Target, anti-sigma B factor from Franconibacter: MNGSVTFPAALSALPDIAQWLAQHMAPLPVDDAWRYALDLAVCEAAANIIRHALNEQSDCVFSVSFERQPDEVRVEFTDRGAPMPEGAIQRAWNKIGSDSEMDLESGRGVMLILLSVDEFNIARQDGENHTTLIKRTDY

Starting binder, an 89-residue minibinder: EEEEEEEEEEEEEEEEERSAVEIFMLWRRVRFLTIMYSTDRDEEAILEFLRYLVDKARENLHEAYSEENVADLKYILGSVKALIKEHKR

Predicted structure:
């Protein structure tokens, strides 16, 4: 069933998110490499939402859902935080090769997501940010 | 004086929580890169990333307040160093 769960905008929620995801991944016919990749992408995406969209305001919440389809898994986050600045993902990606220490962690998080899953998209609709992660299971 | 001590204790607890989160993320990054290293042919780029994570673990080790966090960070450091040694073949 495609239910969603809600977490506070606190980085201390990340272990709970990882545990929730592990329960959903448990019945999948995939290897550990696949599981670790999706786990990393989900944790990095959640951290980005907590830090940047919701600014670690623990009174704010976001939701996440897990959906298994025949050939893929979809994980979708929803929050009502700040919209993603235009070009933020590209700027984070561009800093991977630089010696800059300032935005290295956020850029590295996005790069790790892009390496871990088959699709990563952030869209804004009706005052909500929707972050979608898709990883194929038919390999 | 008593109020000042309570504020210092709350500040230290907040720093321990931030350190624990950083270690949580470091574990996942190391785990993922270890798998990529075993299956990816661009070994130098992966090694550069692993060396970066060693540096981050060392930074967090100097800032860690709890013995549990120190032990976790030392284990991460040892794990990555072992991977680097295997690569030198």
């Amino acid at each position: 069933m495609n239910g969603s769960v809600t977490f506070p905008a606190a980085l201390s929620a990340l272990p709970d998110i990882a545990q929730w995801l592990a329960q959903h991944m448990a019945p999948l016919p995939v290897d550990d490499a696949w599981r670790y990749a999706l786990d990393l992408a989900v944790c990095e995406a959640a951290a980005n939402i907590i830090r940047h969209a919701l600014n670690e305001q623990s009174d704010c919440v976001f939701s996440v859902s897990f959906e298994r389809q025949p050939d893929e898994v979809r994980v979708e986050f929803t929050d009502r935080g700040a919209p993603m600045p235009e070009g933020a993902i590209q700027r984070a990606w561009n800093k991977i090769g630089s010696d800059s220490e300032m935005d290295l962690e956020s850029g590295r998080g996005v790069m790790l997501i892009l390496l871990s899953v088959d699709e990563f998209n952030i869209a804004r609709q009706d005052g909500e940010n929707h972050t979608t992660l898709i990883k194929r299971t038919d390999y | 004086e008593e109020e000042e001590e309570e504020e210092e204790e709350e500040e230290e607890e907040e720093e321990e929580e931030r350190s624990a989160v950083e270690i949580f993320m470091l574990w996942r990054r190391v785990r993922f890169l270890t798998i990529m290293y075993s299956t990816d042919r661009d070994e130098e780029a992966i090694l550069e990333f692993l060396r970066y994570l060693v540096d981050k673990a060392r930074e967090n080790l100097h800032e860690a307040y709890s013995e549990e966090n120190v032990a976790d960070l030392k284990y991460i450091l040892g794990s990555v160093k072992a991977l680097i040694k295997e690569h030198k073949r």

The site on the target is mostly helical, with nonpolar residues such as Leu14, Leu40, Leu112 and Leu115 alongside charged ones such as Asp39, Glu44, Arg51 and Arg108. The binder meets it with helices 1 and 2. All structures and outcomes described here are computed, and none is measured in an experiment. Each round mutates the working design, meaning the best binder so far.

## Round 1: F24E and R29N

What do F24E and R29N, both in helix 1, do to the starting binder?

Prediction: The pair is strongly disfavored by the calculation. Binder Phe24 normally rests against the target's Leu14, Pro15, Ala18 and Cys43, while Arg29 forms salt bridges with target Glu44 and Glu105. The mutant cannot be placed reliably. A charge on a nonpolar patch and the loss of ion pairs could both contribute.

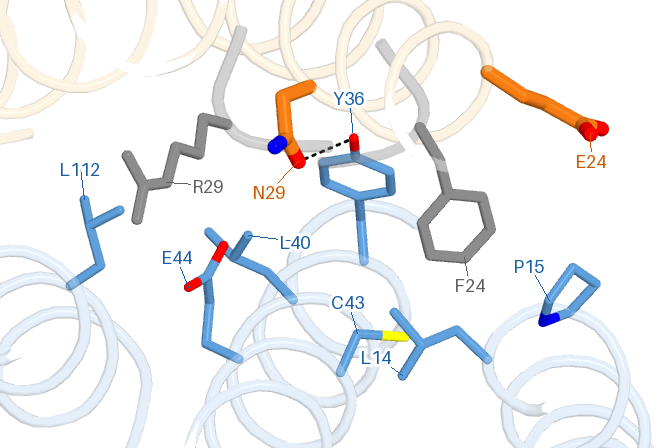
F24E and R29N, with old side chains in gray, new ones in orange, and target residues including Leu14, Cys43 and Glu44 in blue. In every panel, a dashed line is a polar contact in that particular model; the discussion ignores those that don't recur across predictions.

## Round 2: E22M, M25A and F32L

How does helix 1 take E22M, M25A and F32L?

Prediction: This variant comes out far behind, with no dependable binding geometry. The mutations remove the charge that pairs with target Arg51, shorten a methionine lying against target Leu14, Cys43 and Glu44, and replace a ring nestled among the target's leucines. Their effects cannot be separated.

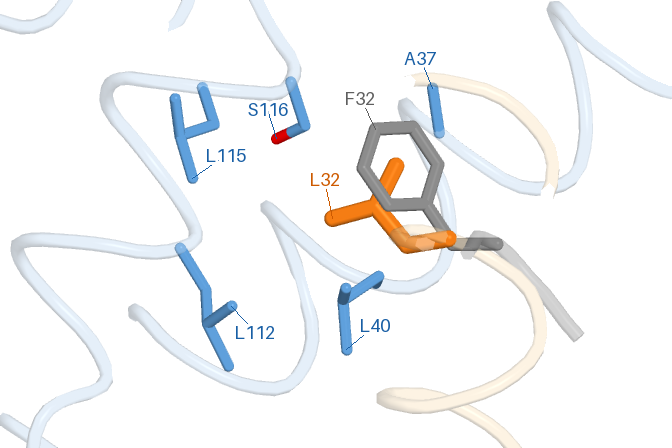
F32L beside target Leu40, Leu112 and Leu115.

## Round 3: R28Y, I35L and F49N

What if R28Y and I35L in helix 1 accompany F49N in helix 2?

Prediction: The calculation heavily disfavors the combination. In the working design, Arg28 pairs with target Asp39, Ile35 touches target Ala33 and Tyr36, and Phe49 leans on target Arg108, Met111 and Leu112. The mutant's placement is uncertain, so lost charge pairing and nonpolar packing are only plausible causes.

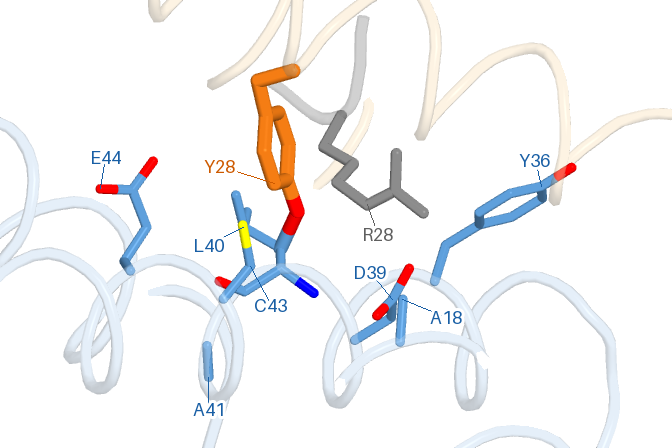
R28Y near target Tyr36, Asp39 and Cys43.

## Round 4: F24I

What happens with F24I alone?

Prediction: It comes out behind. Binder Ile24 reaches only target Pro15, giving up Leu14, Ala18 and Cys43. Being nonpolar seems insufficient here, as the shorter, branched side chain covers less of the patch than the ring.

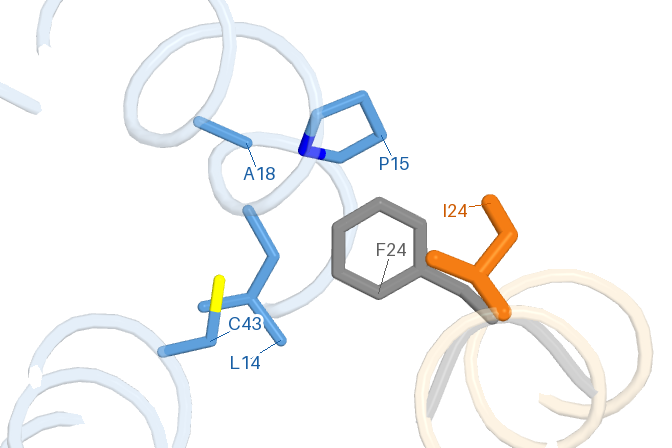
F24I facing target Leu14, Pro15, Ala18 and Cys43.

## Round 5: F24Y

How does F24Y fare at the same position?

Prediction: Tyrosine is also disfavored. It keeps target Leu14 and Pro15 but loses Ala18 and Cys43, and binder Met25 slips off target Glu44. The added hydroxyl may shift the ring, which together with F24I suggests a close fit for phenylalanine.

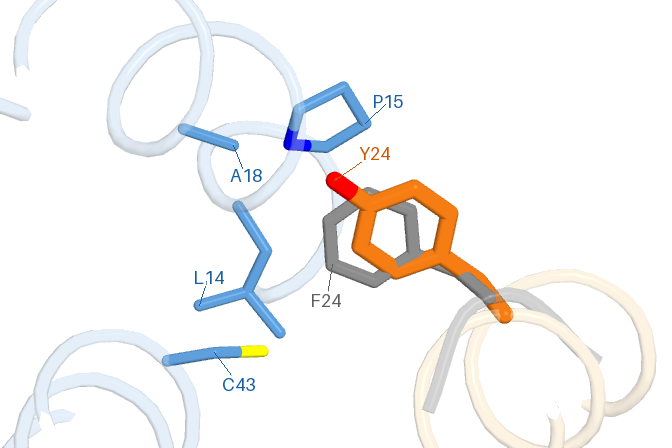
F24Y with target Leu14, Pro15, Ala18 and Cys43.

## Round 6: F49R

What does F49R do in helix 2?

Prediction: The mutant falls behind the working design. Binder Arg49 touches target Glu101 in place of Arg108, Met111 and Leu112. Nearby, binder Tyr52 shifts its packing from target Arg108 to Glu105, and binder Leu53 gains target Leu104. These contacts apparently do not make up for leaving the nonpolar patch.

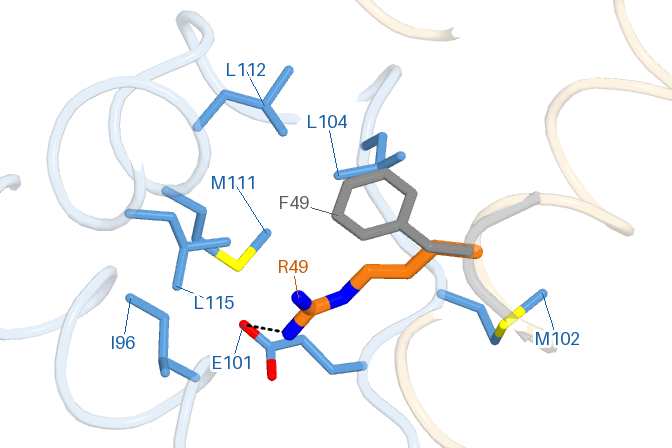
F49R near target Glu101, Met111 and Leu112.

## Round 7: F24Y and F32L

What comes of pairing F24Y with F32L?

Prediction: The pair is strongly disfavored, and no reliable complex emerges. Since F24Y alone costs less, F32L probably adds to the damage. Binder Phe32 spans target Ala37, Leu40, Leu112, Leu115 and Ser116, a pocket that leucine may be too small to fill.

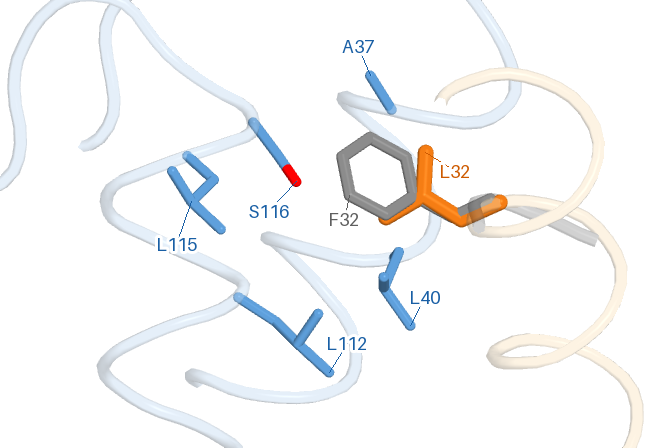
F32L among target Ala37, Leu40, Leu112, Leu115 and Ser116.

## Round 8: M25Q and F49V

How do M25Q and F49V, one on each contacting helix, perform?

Prediction: They come out behind. Binder Gln25 keeps target Leu14 and adds a hydrogen bond to Arg51, but leaves Cys43 and Glu44. Binder Val49 retains only target Leu112, which binder Phe32 no longer touches. The thinner packing seems to outweigh the new hydrogen bond.

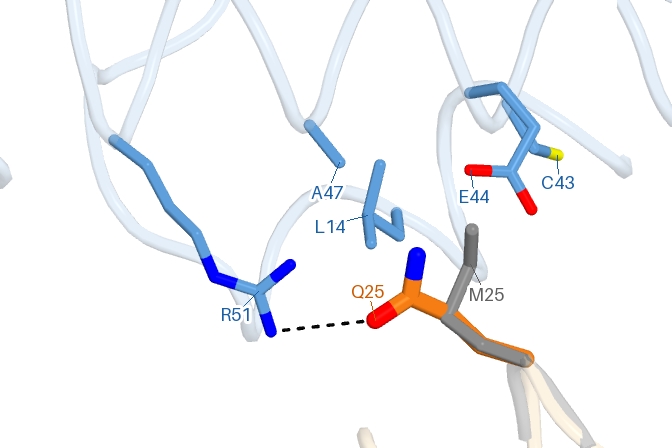
M25Q beside target Leu14, Cys43, Glu44 and Arg51.

## Round 9: E15Q

What is the effect of E15Q in helix 1?

Prediction: It is favored by the calculation and enters the working design. Neither glutamate nor glutamine at binder position 15 makes a lasting contact with the target, so the contacts do not explain the gain. Removing a charge might ease repulsion within this glutamate-rich stretch of the binder.

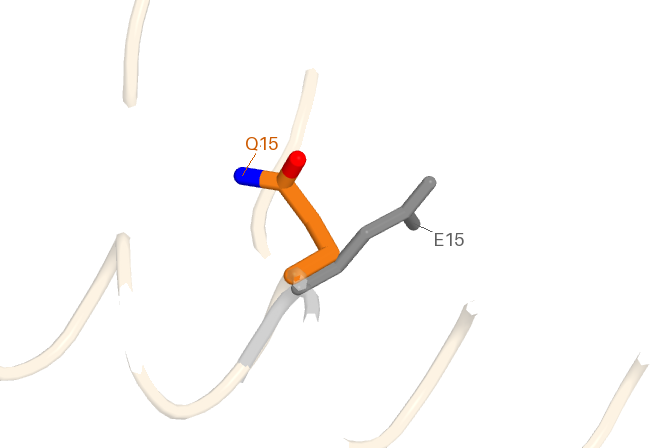
E15Q, with no target residue close enough to draw.

## Round 10: A45L and Y52S

How does helix 2 respond to A45L and Y52S?

Prediction: The pair comes out ahead, and both mutations are kept. Binder Leu45 reaches target Leu115, which alanine does not, and binder Phe49 now touches that leucine too. Binder Ser52 still meets target Arg108 but lacks the tyrosine's hydrogen bond to Glu105. Fuller burial of Leu115 is a plausible benefit, though neither mutation is tested alone.

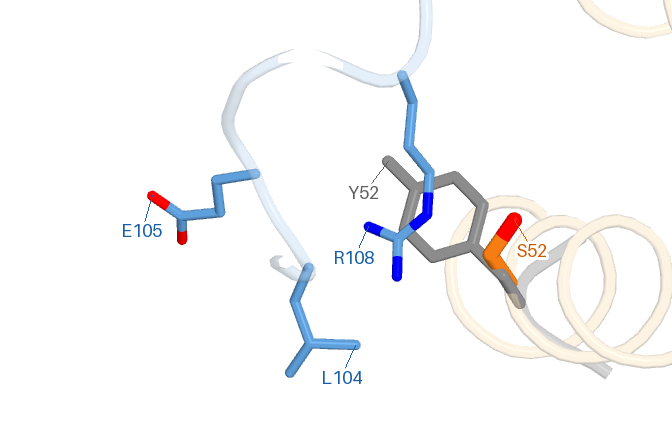
Y52S near target Leu104, Glu105 and Arg108.

## Round 11: R58Q

What follows from R58Q, farther along helix 2?

Prediction: The result is about level, and the working design keeps Arg58. Neither side chain steadily touches the target, which fits the lack of change.

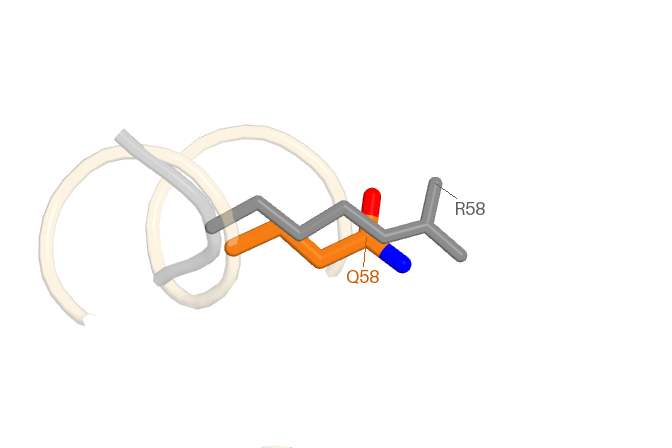
R58Q, with no target residue within drawing range.

## Round 12: R18S

How does R18S in helix 1 compare?

Prediction: The calculation disfavors it. Binder position 18 has no persistent target contact before or after, so the contacts leave this loss unexplained.

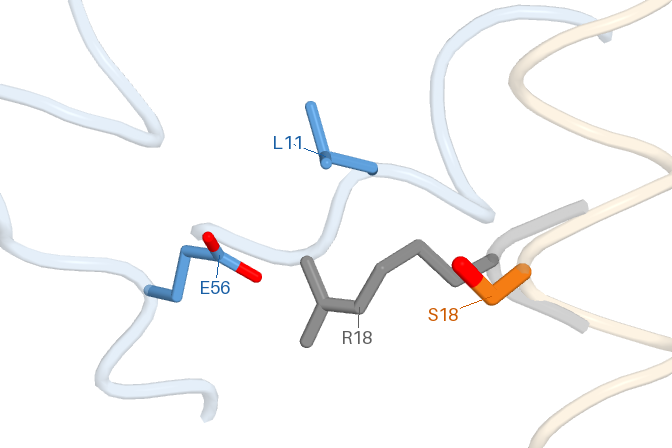
R18S with target Leu11 and Glu56.

## Round 13: I35L, F49Y and S52A

What happens when I35L, F49Y and S52A are combined?

Prediction: The variant lands far behind. Binder Leu35 holds target Ala33 but loses Tyr36. Binder Tyr49 keeps target Leu112 and trades Met111 and Leu115 for Arg108, which binder Ala52 only grazes. The tyrosine hydroxyl may steer the ring away from the nonpolar surface, but any of the mutations could contribute.

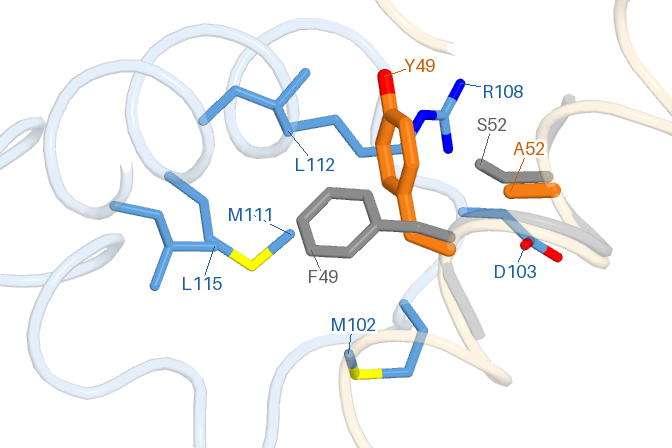
F49Y and S52A near target Arg108, Met111, Leu112 and Leu115.

## Round 14: R28Y and R31M

What do R28Y and R31M do on neighboring turns of helix 1?

Prediction: They are heavily disfavored, leaving no trustworthy bound arrangement. Both binder arginines normally form salt bridges with target Asp39, with Arg28 also lying against target Cys43 and Arg31 against target Tyr36. Neutral replacements would leave the aspartate without these partners, a likely source of the loss.

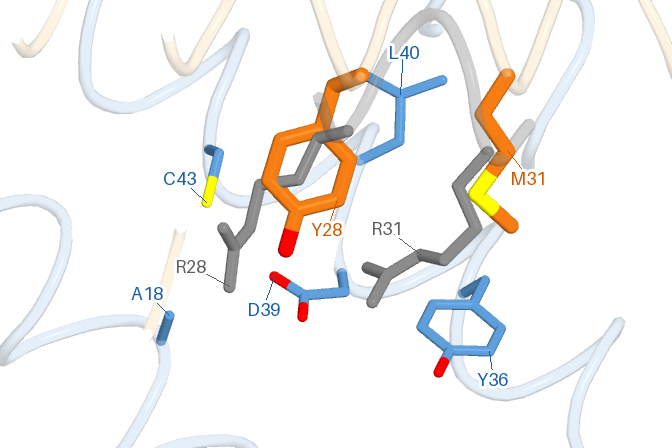
R28Y and R31M around target Tyr36, Asp39 and Cys43.

## Round 15: R31W and E48D

Where do R31W in helix 1 and E48D in helix 2 leave the design?

Prediction: It comes out behind. Binder Trp31 stays against target Tyr36 but cannot form the salt bridge to Asp39. Binder Asp48 pairs with target Arg108, whereas the glutamate has no stable partner. The new ion pair may be worth less than the lost one.

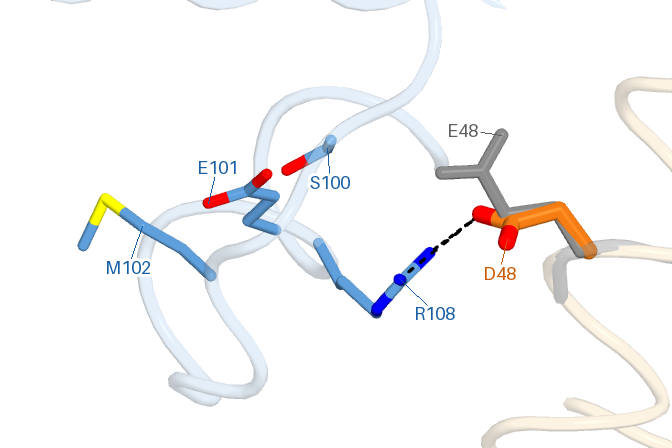
E48D near target Ser100, Glu101 and Arg108.

## Round 16: W27Q, E48K and K56D

What results from W27Q in helix 1 with E48K and K56D in helix 2?

Prediction: The set is favored, and all three join the working design. None of the replaced residues has a steady target contact. Now binder Lys48 hydrogen-bonds to the backbone of target loop residues Ser98 and Ser100, and binder Asp56 forms a salt bridge with target Arg108. Binder Gln27 stays off the interface. The new polar contacts plausibly drive the gain, even though binder Arg29 now sits near the like charge of target Arg108.

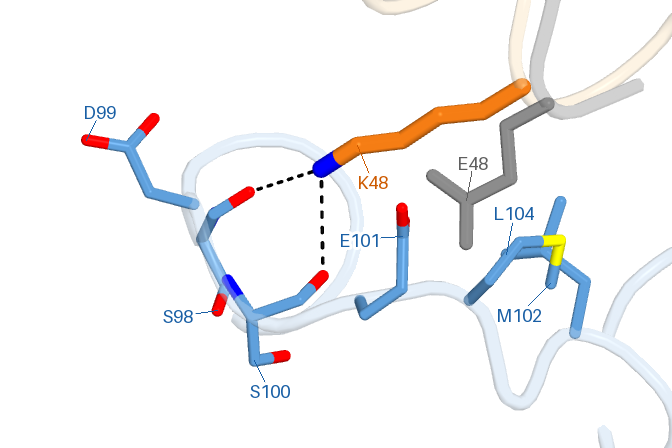
E48K beside target Ser98, Asp99, Ser100 and Glu101.

## Round 17: V21A, I35S and D42M

How do V21A and I35S in helix 1 fare with the loop mutation D42M?

Prediction: They trail by a wide margin. Binder Ala21 still touches target Leu11, and position 42 remains out of contact, but binder Ser35 loses target Ala33 and keeps only Tyr36. Binder Glu22 also loses its salt bridge to target Arg51, and binder Phe32 its contact with target Leu112. Smaller side chains at both ends of the contact strip may loosen the helix's seating.

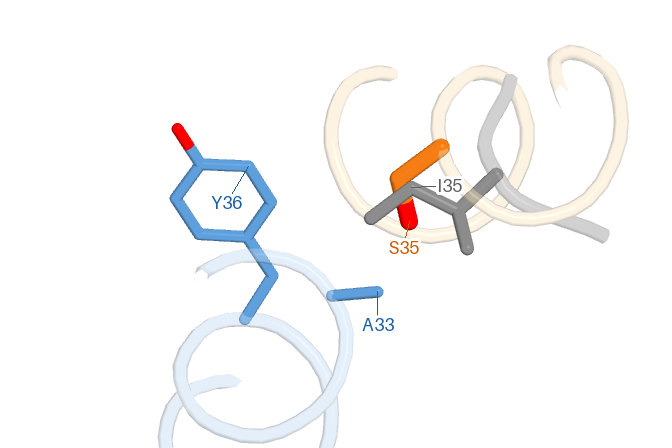
I35S next to target Ala33 and Tyr36.

## Round 18: E14R and E22D

What do E14R and E22D change in helix 1?

Prediction: The pair is disfavored by the calculation. Binder Asp22 preserves the salt bridge with target Arg51, and position 14 has no regular contact either way. The contacts offer no clear cause, although the shorter aspartate generally suits a helix less well than glutamate.

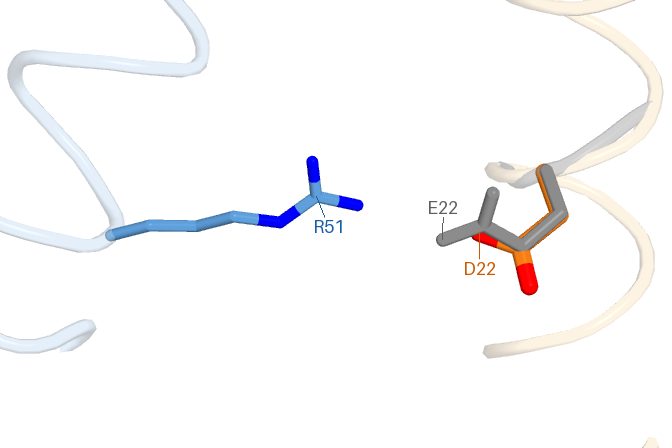
E22D opposite target Arg51.

## Round 19: R31F and I35L

How does the design take R31F together with I35L?

Prediction: It comes out far behind. Binder Phe31 retains target Tyr36 but gives up the salt bridge to Asp39. Binder Leu35 keeps target Ala33 and Tyr36, and binder Leu45 gains target Ile96. The missing charge is a likely cause, as with R31W, though leucine's different shape at position 35 may also matter.

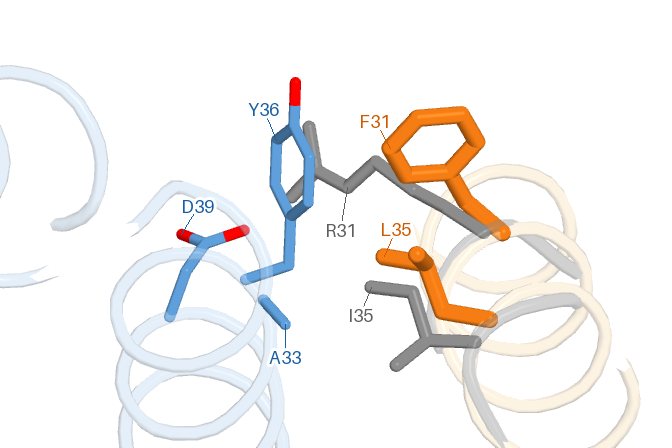
R31F and I35L with target Ala33, Tyr36 and Asp39.

## The resulting design

The best design overall is the one from round 16: EEEEEEEEEEEEEEQEERSAVEIFMLQRRVRFLTIMYSTDRDEELILKFLRSLVDDARENLHEAYSEENVADLKYILGSVKALIKEHKR

It carries E15Q, W27Q, A45L, E48K, Y52S and K56D. It comes out far ahead of the starting binder in the prediction, and its interface is modelled with confidence.

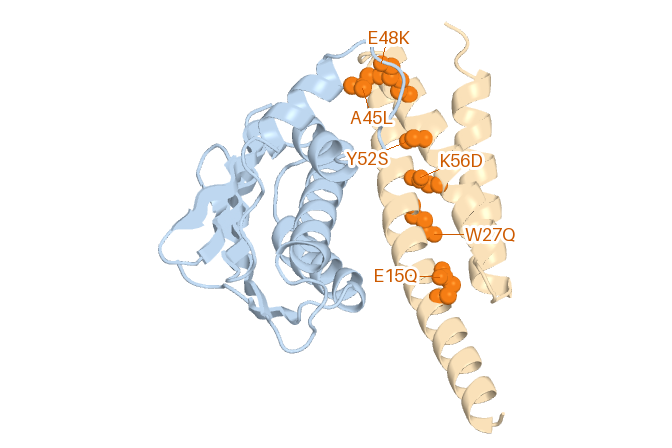
The whole final complex, with the target in pale blue, the binder in pale orange, and side chains that differ from the start as orange spheres.

## What does this target want from a binder?

The predictions favor a nonpolar strip on binder helix 1, with Phe24 against target Leu14, Pro15 and Cys43, Phe32 among target Leu40, Leu112 and Leu115, and binder Val21, Met25 and Ile35 in support. Complementary charges line this strip: binder Arg28 and Arg31 for target Asp39, Arg29 for target Glu44, and Glu22 for target Arg51.

On helix 2, they favor nonpolar Leu45 and Phe49 over target Leu115, Lys48 to donate hydrogen bonds to the target loop, and acidic Asp56 opposite target Arg108. Among these positions, single mutations test only 24 and 49, so the other preferences are less certain.

The calculations argue against shrinking the interface phenylalanines or making them polar, and against removing the arginines that face target Asp39. Every variant that replaces binder Ile35 also falls far behind, though always alongside other mutations. Even positions without steady contacts deserve care, since the predictions prefer glutamine to glutamate at binder position 15 and arginine to serine at 18.